Fitting a two-helix minibinder to a MurR/RpiR family regulator

How does a small protein cover a greasy helical surface that is bordered by charges and flanked by loops? Nonpolar side chains need close packing, while polar groups need partners to replace the water they lose. That was the problem posed by this MurR/RpiR family transcriptional regulator from Lactococcus lactis subsp. cremoris. All structures and outcomes here were computed rather than measured, so the rankings are predictions of binding.

The target: MKTLAKVLENIYQADSVVVISHGLSVRIADSFARDLQFLDVKAVSLYQDNMQNYLSKLPENTFLVGLSLSGETELIVATALKAKREGQKVLAITGNYESRLAQQSDLSLFAYQKKASGKIPVDYNNMLPLELIIHLLIQLYTEYKEQGRIV

The starting binder, 69 residues long: MSIAERLDESFEENLKRAIEEFAEILDEIEERADEISEDEAYEEARDAMYELADDEVAEPLREILREAQ

This is the structural model for those sequences.
Amino acid sequence: MKTLAKVLENIYQADSVVVISHGLSVRIADSFARDLQFLDVKAVSLYQDNMQNYLSKLPENTFLVGLSLSGETELIVATALKAKREGQKVLAITGNYESRLAQQSDLSLFAYQKKASGKIPVDYNNMLPLELIIHLLIQLYTEYKEQGRIV
Amino acid sequence: MSIAERLDESFEENLKRAIEEFAEILDEIEERADEISEDEAYEEARDAMYELADDEVAEPLREILREAQ
């Protein structure tokens, strides 16, 4: 039950952090990678249909972060599985702790959803849970980096 | 409880509460939907989300992290 602490430690120790996403969550993944770069993390965002081709080109000590609100986005699930088979650590950020992405990942953070009543555009409603998690991770990693490791 | 366990427990509990408060704020914005533009509604929702995230979740967790010194 020490998931958040392990996520922060994995970001700190990794040679690179790779954020994978598809569709509506790409903007969130790009923001996350950019913010990590400002914090001196070697981070990239991958969202192309051929992203699996890049896994063999990554450092062996890569921390892969999969963003999928459903946790059932086929490209993301398949890429996470391939990454695990290649020995990479995988974090799922998803709204569904029973999803394939969560079940395949070493670590999961859950983007809890509360359905809005409908007048805010679908993109905002669908993306806010993921955006909240990455915002929090950046805030917490900033502090973690200053304090060093968590016990 | 360890610092890591306190971090995880605080994160889960505070995040769920913040999401529920955020949903209530979204409902209040929707009640004014005839009086504000879509852009204003989005901006109010986004601003509320960041304020809740920072005040209710990030700051308490940062305090726990500072205790790890």

Each variant was built on, and compared with, the best design so far, called the baseline.

Y50F+Q69R ranked higher and became the baseline. Binder Phe50 gave up tyrosine's hydrogen bond to target Glu131 but still packed against Glu131 and His135. Binder Arg69 lay against target Gln147 without glutamine's hydrogen bond. These contacts did not explain the gain.

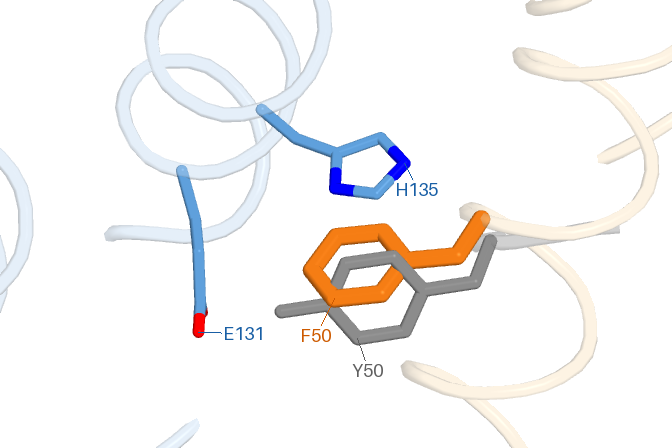
Y50F beside target Glu131 and His135, with the old side chain gray, the new one orange and target residues blue. Here and below, any dashes link polar atoms that lie close in one sampled model; some don't hold up in repeat predictions, and the text doesn't count them.

A18F+E38Q+D39E also ranked higher and was carried forward. In the binder's first helix, Phe18 reached target Leu132, which alanine had not, plausibly burying more nonpolar surface. In its second, Gln38 settled against target Pro121, while position 39 remained out of contact. No change could claim sole credit.

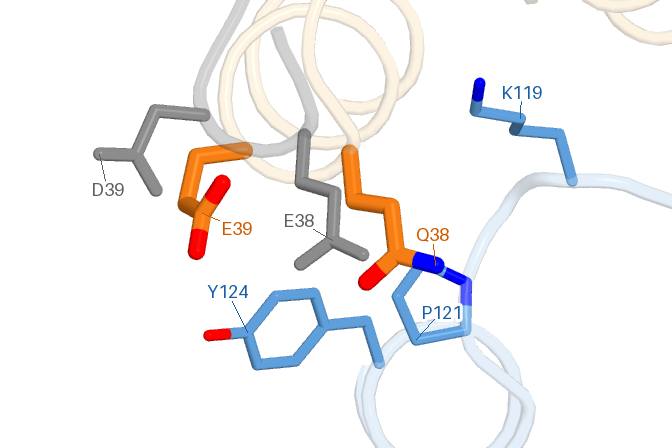
E38Q and D39E with target Lys119, Pro121 and Tyr124.

A4D+I36Y+L61I left the ranking about level, and the baseline stayed. Binder position 4 traded target Lys2 for Ala5, and loop position 36 had no steady partner either way. Binder Ile61 covered target Leu4 and Leu140 just as leucine had.

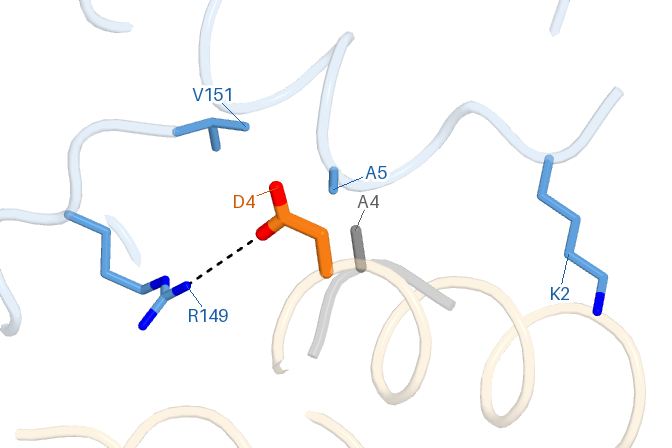
A4D with target Lys2, Ala5, Arg149 and Val151.

Q38L+L65Q+R66N+R69T ranked far lower. Binder Leu38 left target Pro121, Gln65 lost target Tyr144, and Thr69 stayed on target Gln147. Binder Asn66 hydrogen-bonded to target Glu143 and Gln147, but the salt bridges from binder Arg66 and Arg62 to Glu143 vanished. New hydrogen bonds apparently could not repay the lost packing and charge pairing.

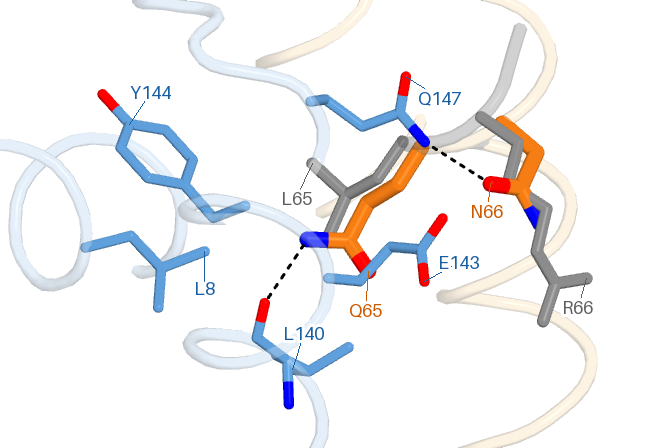
L65Q and R66N with target Leu8, Leu140, Glu143, Tyr144 and Gln147.

D8N+E20D+Q38D+A41L ranked higher, giving a new baseline. Binder Asn8 hydrogen-bonded to the backbone of target Leu4 and Ala5, where aspartate had engaged Lys2 through Leu4. Binder Asp20 gained a salt bridge to target Lys114, and Asp38 kept target Pro121. Binder Leu41 packed against target Lys119 and Ile120, a loop alanine had only grazed. The added charge pair and packing may both have helped.

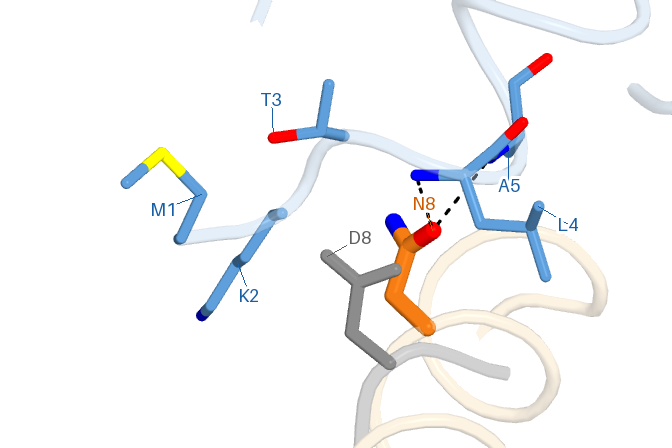
D8N with target Met1 through Ala5.

With I19W+F50Q+A58S+L65R, the design ranked far lower. Binder Trp19 spread across more of the target but left its Lys114, Gln50 lost target Glu131, and Ser58 loosened from target Gln139. Binder Arg65 hydrogen-bonded to the backbone of target Ile150 but abandoned Tyr144. Replacing nonpolar side chains with polar ones was a plausible cost.

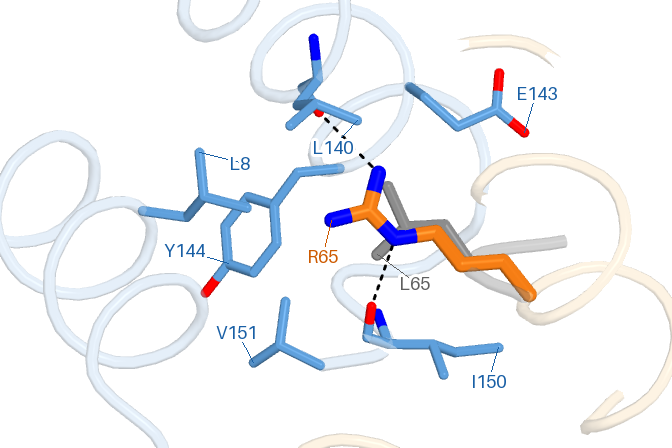
L65R with target Leu8, Leu140, Glu143, Tyr144, Ile150 and Val151.

N8E+F22S ranked lower. The longer binder Glu8 hydrogen-bonded to the backbone of target Thr3 and Leu4, giving up Ala5. Binder Phe22 had only brushed target Gln113, but losing its ring may have disturbed the binder's own packing, since Leu41 and Met49 also shed target contacts.

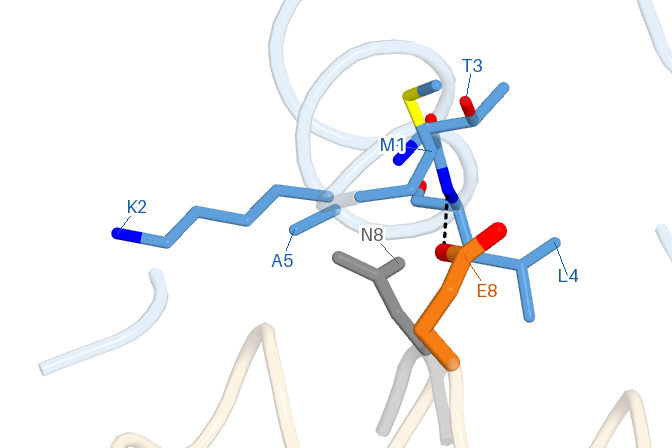
N8E with target Met1 through Ala5.

A33I+M49L came in far lower. Binder Ile33 lost alanine's contact with target Lys119. Binder Met49 had stretched across target Leu128, Glu131 and Leu132, whereas leucine scarcely reached Leu128. A long, flexible chain may suit this spot better than a branched one.

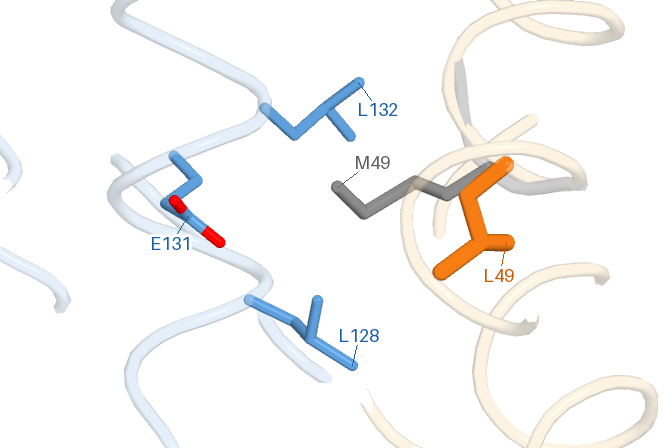
M49L with target Leu128, Glu131 and Leu132.

N8F+R66F likewise ranked far lower. Binder Phe8 touched only target Met1, and binder Phe66 moved to target Gln147. A phenyl ring could replace neither asparagine's backbone hydrogen bonds nor arginine's salt bridge to target Glu143, so either loss could have mattered.

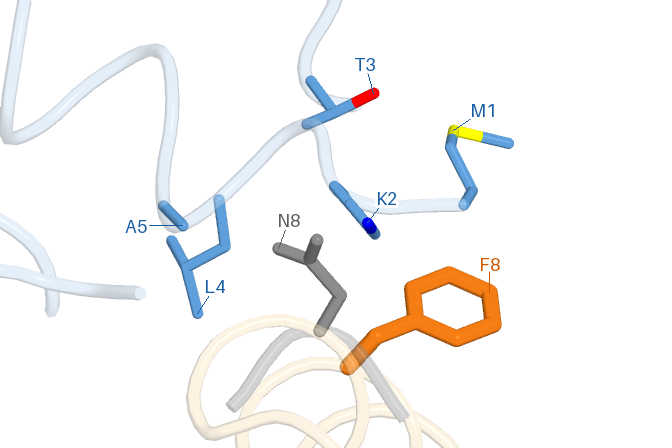
N8F with target Met1 through Ala5.

L7A+L26S+Y42F+R69I ranked far below the baseline. Binder Ala7 lost target Leu4 and Ala5, and Ser26 lost target Ala116, as might be expected of shorter side chains. Binder Phe42 kept target Tyr124 and Leu128 but lacked the hydroxyl that had bonded to Glu131. Binder Ile69 touched target Gln147 without arginine's hydrogen bond, which this baseline had.

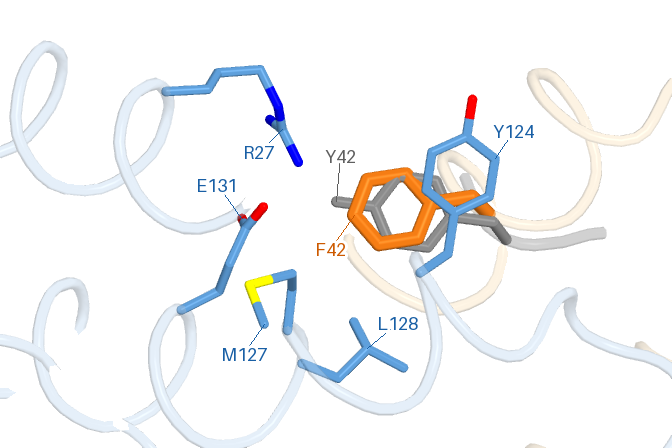
Y42F with target Arg27, Tyr124, Met127, Leu128 and Glu131.

For L26H+R46N, the ranking was far lower, and no reliable complex was predicted. Binder Leu26 had rested on target Ala116, and binder Arg46 had lain along target Leu128 and Glu131. Histidine's polarity or asparagine's short reach might have been responsible, but there were no new contacts to check.

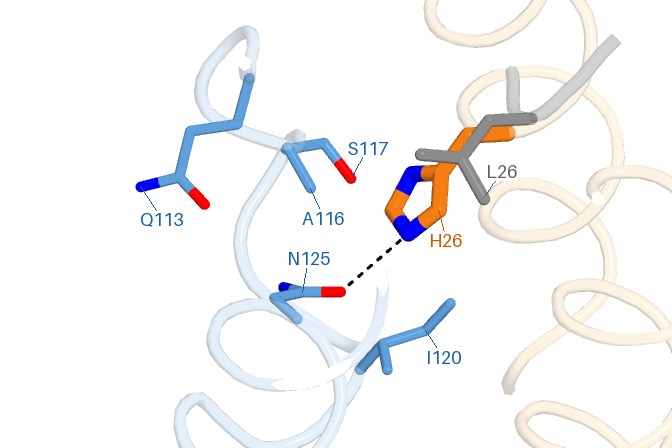
L26H with target Gln113, Ala116, Ser117, Ile120 and Asn125.

N8R+L41K ranked far lower too. Binder Arg8 touched only target Met1, forfeiting the backbone hydrogen bonds. Binder Lys41 left target Lys119 and Ile120 and merely grazed Pro121. Both changes put positive charge near target lysines, which was probably unwelcome.

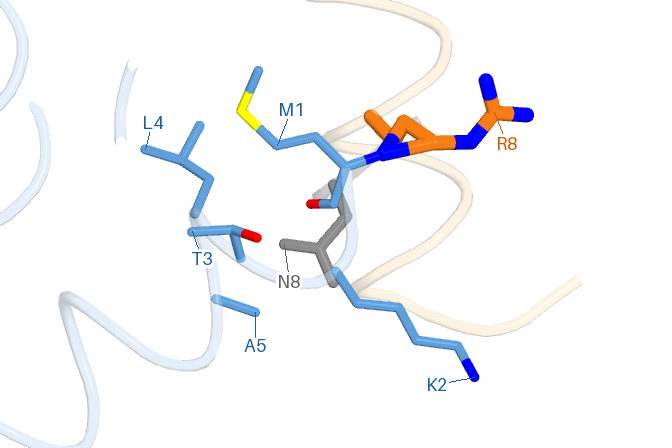
N8R with target Met1 through Ala5.

I19L+D20A+L41I+R66D ranked lower. Binder Leu19 kept target Tyr112 but lost Lys114, and Ala20 could not form the salt bridge to that lysine. Binder Ile41 held target Ile120 but not Lys119. Binder Asp66 placed a negative charge beside target Glu143, presumably turning attraction into repulsion.

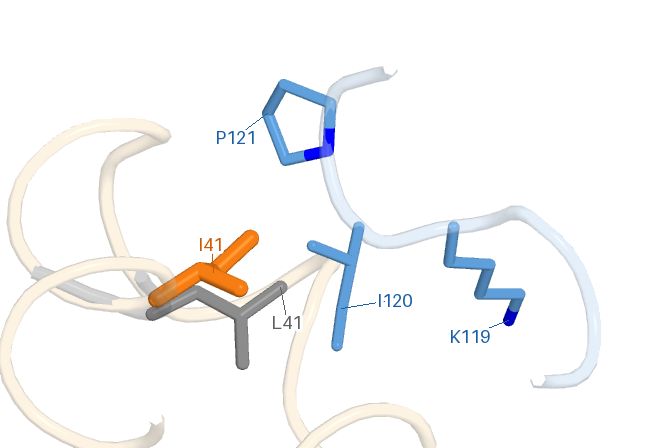
L41I with target Lys119, Ile120 and Pro121.

I19N+L41M+A45K+L65F also placed lower. Binder Lys45 reached target Asn125 and Leu128, and Phe65 added target Gln147 to leucine's partners. However, binder Asn19 exchanged target Lys114 for Gln113, and Met41 lost the target loop entirely. The new contacts seemingly did not offset those losses.

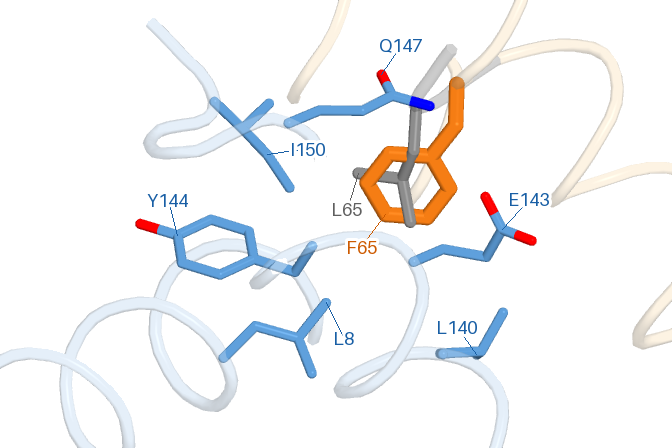
L65F with target Leu8, Leu140, Glu143, Tyr144, Gln147 and Ile150.

A45D+V57I+L61F+R62V ranked far lower, with no trustworthy bound arrangement. Binder Ala45, Val57 and Leu61 had faced target Ile120, Leu136 and Leu140, respectively, so added charge or bulk may have fitted poorly. Valine also could not reproduce binder Arg62's hydrogen bond to target Gln139 or its salt bridge to Glu143.

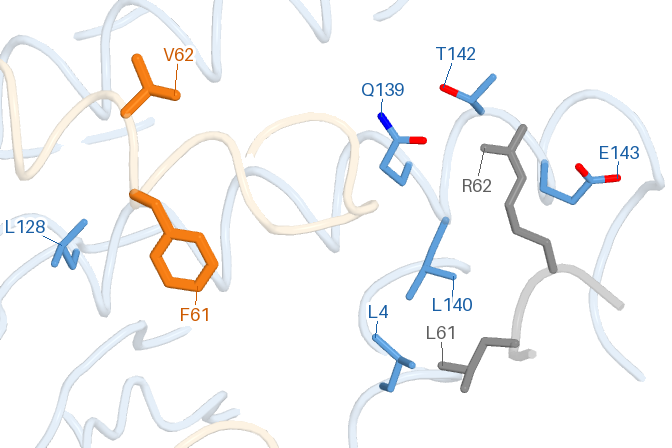
R62V and L61F, laid onto the baseline's pose, with target Leu4, Leu128, Gln139, Leu140, Thr142 and Glu143.

I19V+F50Y ranked about even, leaving the baseline in place. Binder Val19 preserved isoleucine's contacts with target Tyr112 and Lys114, and Tyr50 preserved phenylalanine's with target Glu131 and His135. The ring seemed to matter more than its hydroxyl.

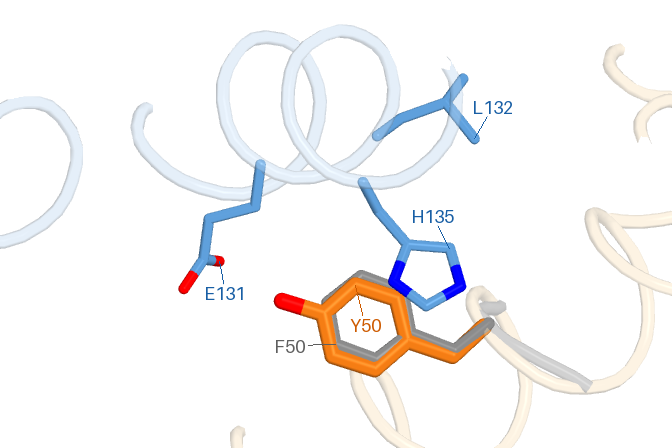
F50Y with target Glu131, Leu132 and His135.

N8D+F50Y+L61G also made little difference to the ranking and was not kept. Binder Asp8 hydrogen-bonded to the target backbone from Lys2 through Ala5, while Tyr50 retained only target His135. Binder Gly61 nearly lost target Leu140, but binder Phe11 picked up that residue and Leu136, perhaps compensating.

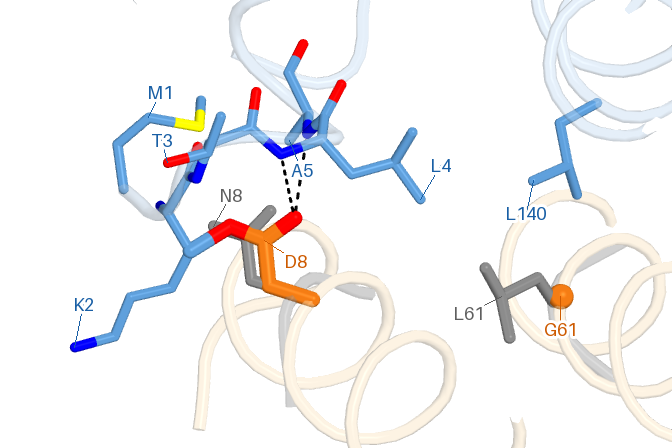
N8D and L61G with target Met1 through Ala5 and Leu140.

F11I+M49F ranked far lower, and its placement on the target was uncertain. Binder Phe11 had covered target Leu4, and Met49 had spanned target Leu128, Glu131 and Leu132. Both replacements were nonpolar, suggesting that shape mattered as well as greasiness.

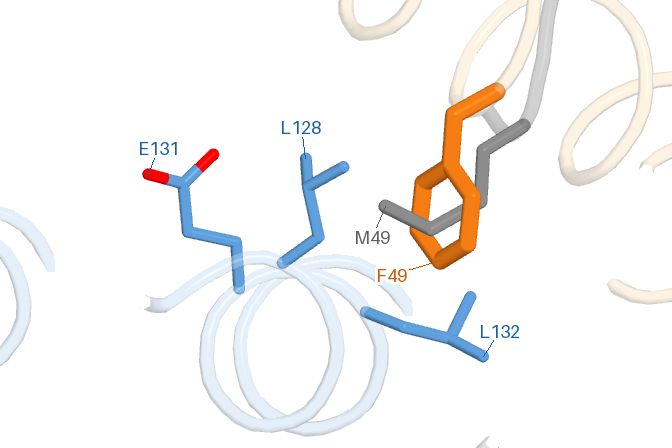
M49F with target Leu128, Glu131 and Leu132.

A45E+R66K ranked far lower, again without a dependable complex. Lysine kept the charge with which binder Arg66 had paired with target Glu143, though not its geometry. Binder Glu45 introduced an acid near target Ile120, echoing the earlier aspartate, but neither change was tested alone.

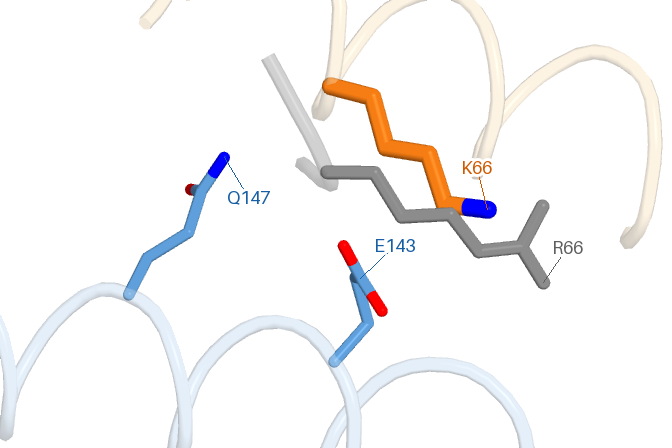
R66K with target Glu143 and Gln147.

The best design overall was therefore the baseline set by the fifth variant. It carried D8N+A18F+E20D+E38D+D39E+A41L+Y50F+Q69R, ranked far higher than the start, and had a confidently predicted interface.

Its sequence: MSIAERLNESFEENLKRFIDEFAEILDEIEERADEISDEELYEEARDAMFELADDEVAEPLREILREAR

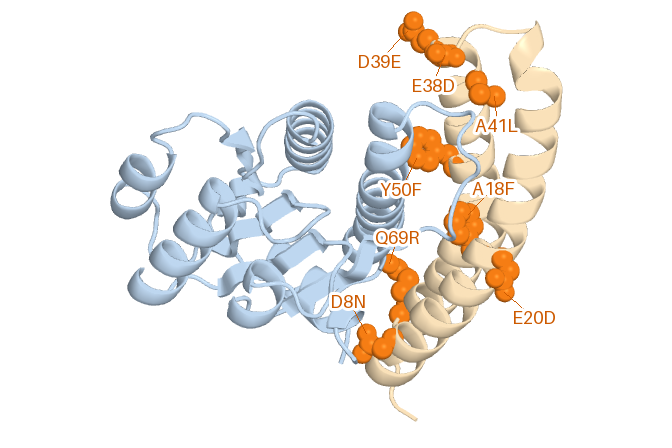
The final complex, with the target pale blue, the binder pale orange and side chains that differ from the start as orange spheres.

What did this target want? Because changes came in groups, the lessons were inferences. The predictions favored a nonpolar center, with binder Met49 and Phe18 over the target's Leu128 and Leu132 patch, and binder Leu7 and Phe11 on target Leu4. They favored leucines at binder positions 26 and 41 against the target loop from Ala116 to Ile120, and at 65 against target Tyr144 and Ile150. Binder position 50 accepted phenylalanine or tyrosine, 19 accepted isoleucine or valine, and 61 tolerated even glycine.

Around that center, the predictions favored well-matched polar groups: a short asparagine or aspartate at binder position 8 for the target's N-terminal backbone, binder Asp20 for target Lys114, binder Tyr42 for target Glu131, and binder Arg62 and Arg66 for target Glu143. They argued against long or bulky side chains at binder position 8, charge at 41 or 45, replacing Met49, and giving up the arginines that faced the target's glutamate.